# Reading a binder interface on the ferric uptake regulation protein

The ferric uptake regulation protein, a bacterial repressor that responds to iron, offers a binder a mixed surface. Basic side chains lie beside small greasy ones, and polar glutamines and serines border a flexible loop. A binder must answer positive charge, cover modest hydrophobic patches and satisfy polar groups, all from one face. Every structure and every binding outcome below is computed; none was measured.

Target sequence: MSRQTTPIVQQLRDRGLRVTASRHAVLAWLVEHPHATVEQVHAGVSQQIGSISKQAVYDVLAACIDADLVQQIKPSGHPARFERRTGDNHHHLVCRSCGCIEDVDCVLGEKPCLTPGQDHGFEVDEAEVMFWGLCKSCRTHSPETPDEGV

Starting design, a 93-residue minibinder: PPRMELLLGETRRLEDGSRVVEMDFELPNGAGVLYIIYNPASGELHAFIFADADEPYEIRSDEELERIMADVENVSQEAKDEALRFYAEARAQ

Co-folded model of the target and the binder:
Amino acid sequence: MSRQTTPIVQQLRDRGLRVTASRHAVLAWLVEHPHATVEQVHAGVSQQIGSISKQAVYDVLAACIDADLVQQIKPSGHPARFERRTGDNHHHLVCRSCGCIEDVDCVLGEKPCLTPGQDHGFEVDEAEVMFWGLCKSCRTHSPETPDEGV
Amino acid sequence: PPRMELLLGETRRLEDGSRVVEMDFELPNGAGVLYIIYNPASGELHAFIFADADEPYEIRSDEELERIMADVENVSQEAKDEALRFYAEARAQ
């Protein structure tokens, strides 16, 4: 059964989190807007429920990450991004230039879809893979050939 | 069971001067939160119920808020009265 169909109120309660408008609104926003920065979450949620402090957004995201409802993606050299945990073991493509992120499905669809050759006694429960390159837009506008002959 | 802490008689104030009343509550088949925000500078007022439906339900009248508060369980009458008073005062602006 996919937990994606469970109401957000129930998702929060299942994790032992008190239901608040801020928590509900952030989680609902992220369903529609994966790979969001804190600034994007703050702007979007503020538009929906009125003014909310950026600190409140940070606090909600932290609580939801601790509760395994949200995943943080930290691409080197770019702002942290946030998305809803979906229970699948997907990975990410990151553009080195603009920082855009795309999801990459794992063939197995279960955690972990990839195991290390040696586990050193760990119980391995997930794999995160980050692929780096240039997105379609940045490939088209390569900075190495900026000439547009006037 | 313990209930919404904002009901200790205080309205939160945000950096832009907005005032917020928030109350979590129980329903026969779930839980929810009432969220009321009022900006005195702009006159903007919103009241939302977040419950089983992921889209929040917007309350648009004193009578509607009163009906909802009548059905809410595990919230003191003092807390209900405070929320109703806050909303009525903001709407009168």

On the target, the basic residues are R13 and R18, the greasy ones include V9, V19, A21 and I49, and the polar stretch runs through Q47, Q48, G50 and S51. The binder met them mainly with a four-stranded sheet. Each step below was compared with the best design so far.

## 1. L8H + D24E

L8H on strand 1 and D24E on strand 2 were made together. Flag on L8H + D24E: possible affinity gain, a plain one by prediction. Leucine 8 had no steady target contact, while H8 packed against the target's R18. D24 had formed a salt bridge with R18; E24 instead packed on V19 and hydrogen-bonded to its backbone. Glutamate's extra length may have helped it reach V19, but the pair was not separated. Both substitutions were carried forward.

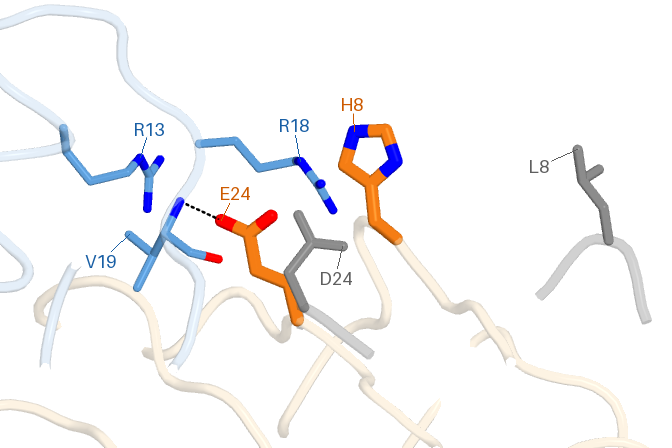
L8H and D24E near target residues R13, R18 and V19, with old side chains in gray, new ones in orange and the target in blue. Here and below, any dashes link polar atoms that lie close in one sampled model; the text counts only contacts that most of the models share.

## 2. V33A + Y35E

Two neighbors on strand 3 changed, V33A and Y35E. The predicted effect on affinity was detrimental, and large. A33 still packed on the target's V19 and T20. Y35 had packed on A21 and I49, whereas E35 hydrogen-bonded to S22, both side chain and backbone. The whole pose shifted, and L14 and D16 lost their contacts with S51. Putting a charge where an aromatic ring had covered greasy residues probably hurt, though V33A may have contributed. The best design so far stayed as it was.

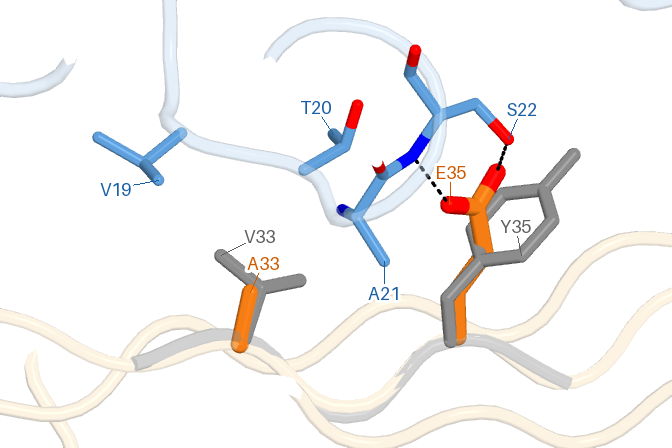
V33A and Y35E near target residues V19, T20, A21 and S22, with the old binder laid onto the new pose.

## 3. E22Q + A31I

This step paired E22Q on strand 2 with A31I on strand 3. The variant was predicted to bind far less avidly than the best design so far. E22 had packed on the target's T20 and hydrogen-bonded to the backbone of A21, while A31 had rested on R13. The model could not place the variant reliably, so its new contacts cannot be read. Glutamine is close to glutamate in size but lacks its charge, which may have mattered; the bulkier isoleucine is an equally open suspect. Neither substitution was kept.

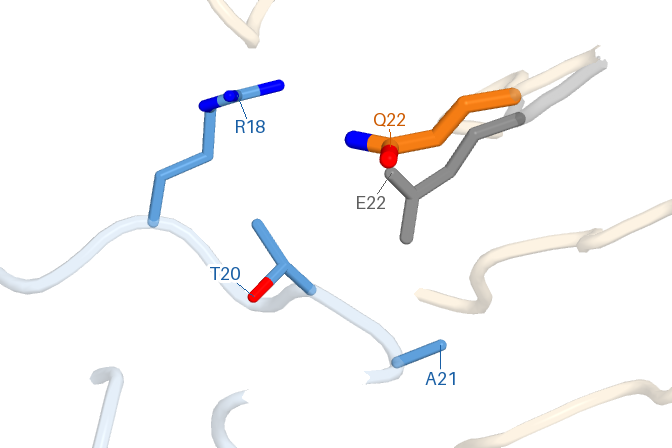
E22Q near target residues R18, T20 and A21, with the variant laid onto the earlier design's pose.

## 4. E22R + F48M

E22R came with F48M on strand 4. Scored against the best design so far, the variant's predicted binding was judged much worse. The same E22 contacts, with T20 and the backbone of A21, were at stake, along with F48's packing on the target's I49. Again no trustworthy pose emerged. Arginine reverses the charge at position 22 on a site that already carries R13 and R18, a plausible handicap, but the loss of the aromatic ring at 48 was not tested apart from it. The previous best was retained.

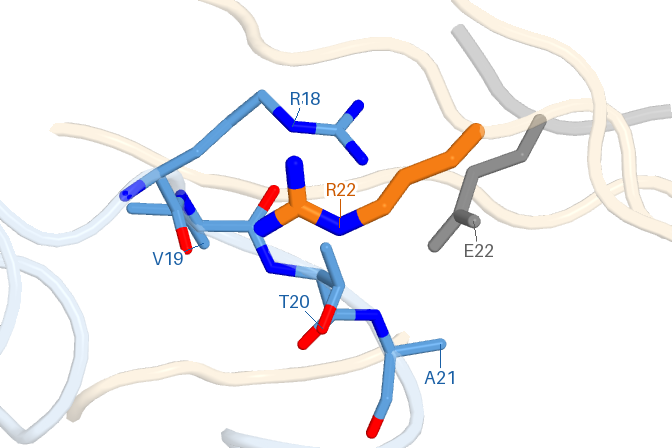
E22R near target residues R18, V19, T20 and A21, with the variant laid onto the earlier design's pose.

## 5. E24K + F50P

E24K on strand 2 was joined by F50P on strand 4. Flag on E24K + F50P: possible affinity loss, predicted to be large. E24 had packed on V19 and hydrogen-bonded to its backbone; F50 had covered A21, H24 and I49. The modelled placement of the variant was too uncertain to show what replaced them. Lysine brought positive charge close to the target's R18, and proline removed an aromatic ring while fitting poorly within a strand. Either could account for the result. Both were dropped.

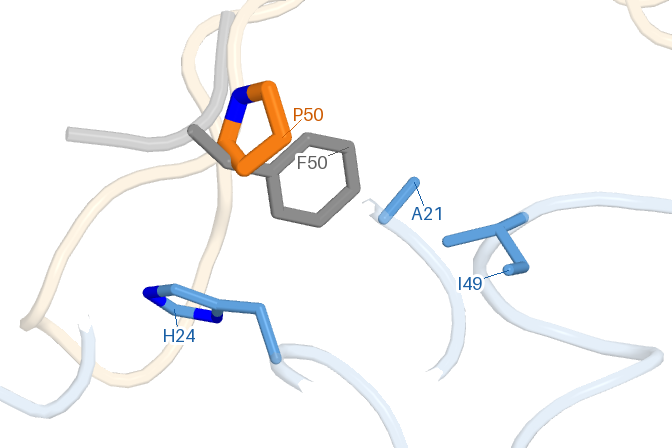
F50P near target residues A21, H24 and I49, with the variant laid onto the earlier design's pose.

## 6. H46K

H46K, on strand 4, was made alone. Its predicted effect on affinity was beneficial, a plain gain over the best design so far. H46 had made only slight contact with the target's G50. K46 packed on Q48, I49 and G50 and hydrogen-bonded to the backbone of Q47. Elsewhere, H8 gained a hydrogen bond to R18, and Y35 gained one to the backbone of I49. Lysine's longer, flexible chain probably suited this polar stretch better. K46 was carried forward.

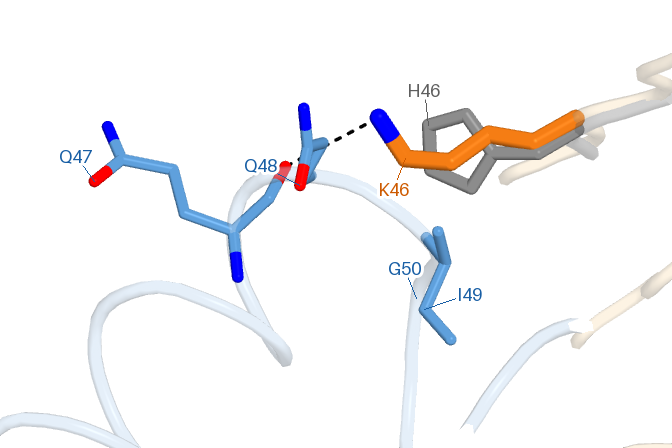
H46K near target residues Q47, Q48, I49 and G50.

## 7. I37N + S42T

I37N on strand 3 was combined with S42T in a binder loop. The variant was predicted to bind more avidly than the best design so far, again by a plain margin. I37 had packed on the target's G50 and S51. N37 still packed on G50 and added hydrogen bonds to the backbone of I49 and S51. Position 42 had no steady target contact before or after. The contacts therefore point to asparagine, whose polar side chain can satisfy exposed backbone, although S42T was not isolated. Both substitutions were kept.

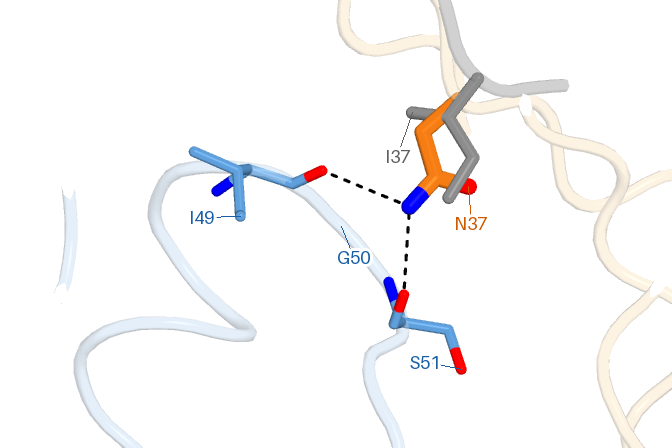
I37N near target residues I49, G50 and S51.

## 8. S18A + F48L

S18A on strand 2 and F48L on strand 4 were introduced together. Against the best design so far, predicted binding was judged far worse. S18 had only grazed S51, and F48 had lightly touched Q48 and I49; both replacements lost steady contact. N37 also lost its packing on G50 and its hydrogen bond to the backbone of S51, and K46 lost its bond to the backbone of Q47. New contacts, including a salt bridge from E10 to R18, did not compensate. Leucine's smaller, non-aromatic side chain may have weakened this edge, but the blame cannot be divided. Neither was kept.

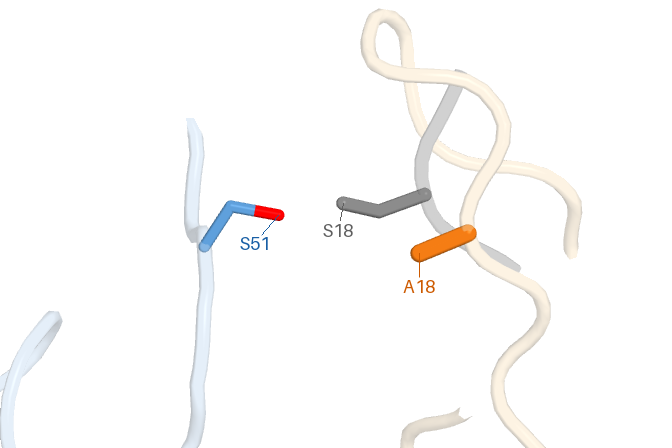
S18A near target residue S51.

## 9. D52M

D52M, in a loop, was tested alone. Flag on D52M: possible affinity loss, and a large one by prediction. D52 had packed on the target's P7, whereas M52 only skimmed P7 and V9. The pose shifted, costing N37 its contacts with G50 and the backbone of S51, and K46 its hydrogen bond to the backbone of Q47. New packing on V19 and I49 did not make up for this. The local contacts are too slight to explain so large a drop, though losing the negative charge may have contributed. D52 was restored.

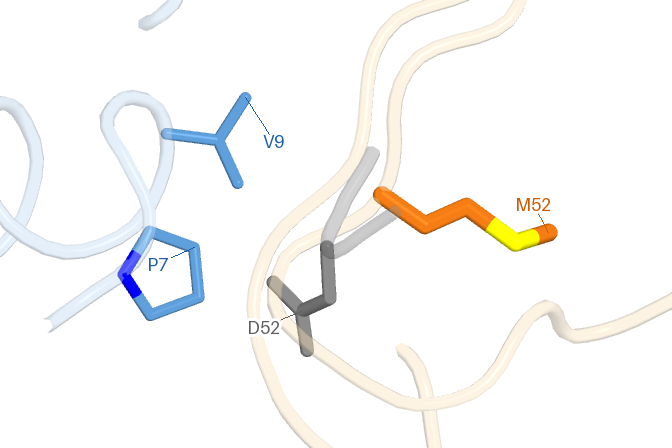
D52M near target residues P7 and V9.

## 10. F48L + A51T

F48L returned, this time with the loop substitution A51T. The predicted effect on affinity was detrimental, and again large. L48 lost the light touch F48 had kept on Q48 and I49. T51 packed on H24, where A51 had merely brushed V9 and H24. One added contact evidently did not rescue the design. The smaller side chain at 48 was a reasonable suspect, but this step alone could not separate the two. The best design so far was unchanged.

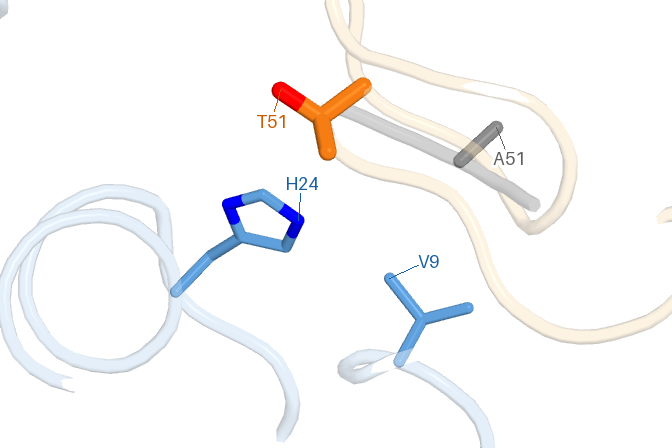
A51T near target residues V9 and H24.

## 11. A51T + D71N

A51T was tried again, now with D71N on helix 1. The variant was predicted to bind about as well as the best design so far. T51 grazed V9 and H24 much as alanine had, and position 71 touched nothing on the target in either form. Set beside the previous step, this suggests that F48L, rather than A51T, carried most of that loss, unless the two interacted. With no gain to bank, neither substitution was adopted.

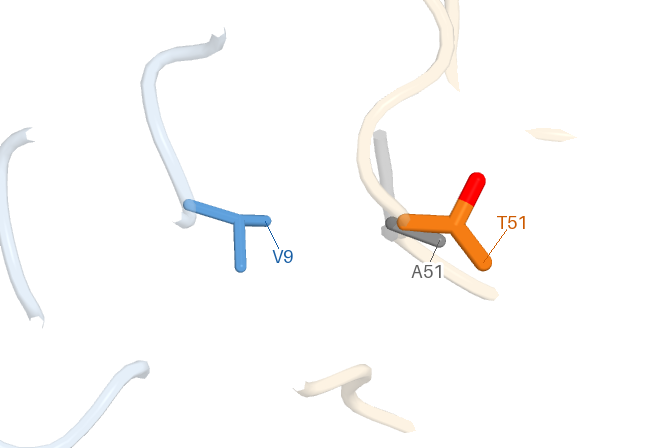
A51T near target residue V9.

## 12. S18A + D52M

S18A and D52M, each seen before, were combined. Predicted binding was judged far worse than that of the best design so far. No dependable pose was obtained, so the fate of S18's faint contact with S51 and D52's packing on P7 is unknown. D52M had already been predicted to be harmful by itself, which may be enough to explain the outcome; S18A's share remains unresolved. Both were set aside.

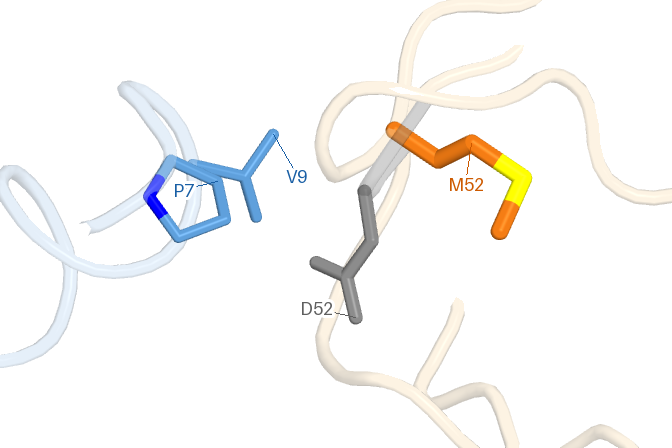
D52M near target residues P7 and V9.

## 13. D52M + E66R

D52M was paired with E66R on helix 1. Flag on D52M + E66R: possible affinity loss, large by prediction. M52 again only skimmed P7 and V9, and the pose shifted with the same losses at N37 and K46 as when D52M was made alone. Position 66 had no steady target contact in either form. The repeated pattern suggests that D52M was the main burden, and reversing a distant charge did not relieve it. The best design so far stood.

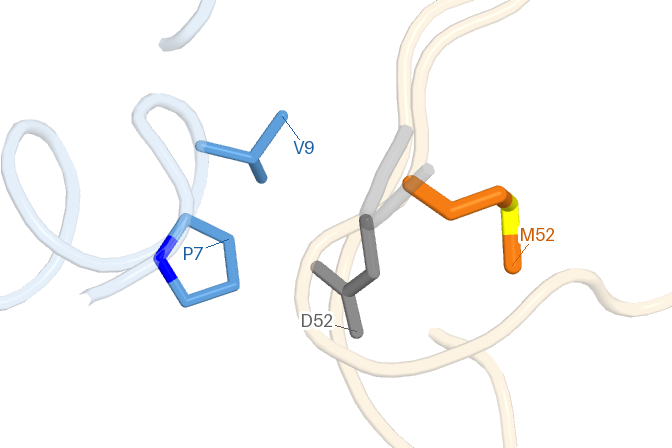
D52M near target residues P7 and V9.

## 14. F50L

F50L on strand 4 was made alone. No effect on affinity was expected: the prediction put it level with the best design so far. L50 kept the packing on A21 and H24 that F50 had provided, and neighboring F48 gained contacts with A21 and I49. Leucine is smaller but still greasy, which probably sufficed here. The substitution was not carried forward.

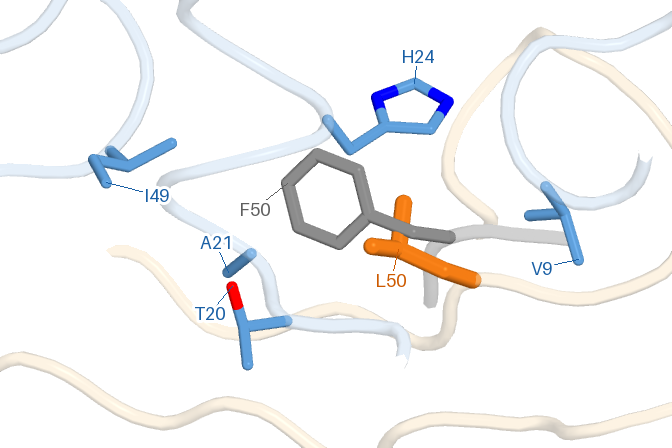
F50L near target residues V9, T20, A21, H24 and I49.

## 15. Y35D + D52E

Y35D on strand 3 was joined by D52E in the loop. The variant was predicted to bind far less avidly than the best design so far. Y35 had packed on A21 and I49 and hydrogen-bonded to the backbone of I49; D52 had packed on P7. The variant's pose was not reliable enough to show replacements. A short, charged aspartate is a poor substitute for a tyrosine ring over greasy residues, a likely but unisolated cause. Neither substitution was kept.

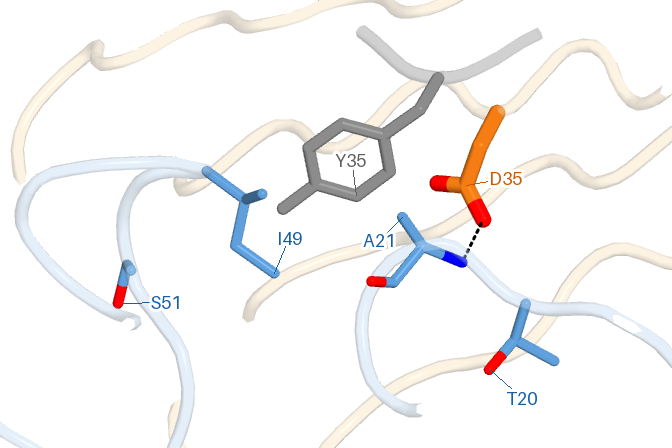
Y35D near target residues T20, A21, I49 and S51.

## The final design

The best design overall was the one reached at step 7, carrying L8H + D24E + H46K + I37N + S42T. It was predicted to bind far better than the starting design, with a confidently modelled interface.

Final design: PPRMELLHGETRRLEDGSRVVEMEFELPNGAGVLYINYNPATGELKAFIFADADEPYEIRSDEELERIMADVENVSQEAKDEALRFYAEARAQ

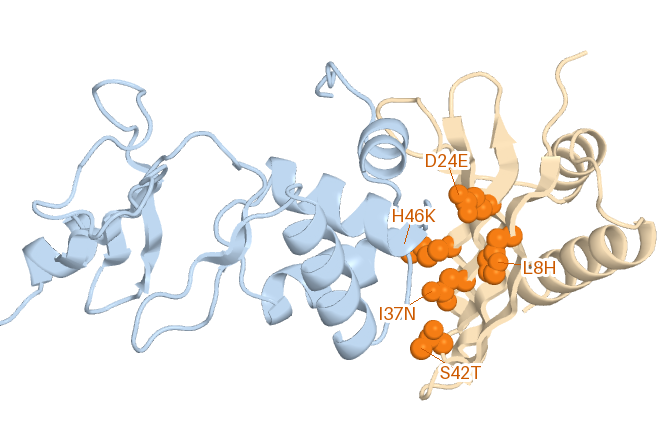
The whole final complex, with the target in pale blue, the binder in pale orange and the side chains that differ from the start as orange spheres.

## What this target wants from a binder

The predictions favor acidic side chains facing the target's basic residues. In the final model E24 bridges R18 and E26 bridges R13, while E22 holds the backbone of A21. Lysine at 24, and glutamine or arginine at 22, appeared only in losing pairs, so the case for acid there is consistent but not isolated.

Across the target's A21 and I49, they favor a tyrosine at binder position 35; both acidic replacements lost, each with a partner. Position 50 needs greasy bulk, and phenylalanine and leucine served equally well. Proline there is best avoided, though it was tested only beside E24K. Phenylalanine at 48 also looks worth keeping, since leucine and methionine lost in every pairing.

Along Q47 to S51, long or polar side chains that reach the backbone are favored. Lysine at 46 has the clearest support because it was tested alone; asparagine at 37 is backed by its contacts. Aspartate at 52 should stay: methionine lost alone and in both pairings, for reasons the contacts only partly show. Positions 42, 51 and 71 seem more forgiving, while the role of serine 18 remains open.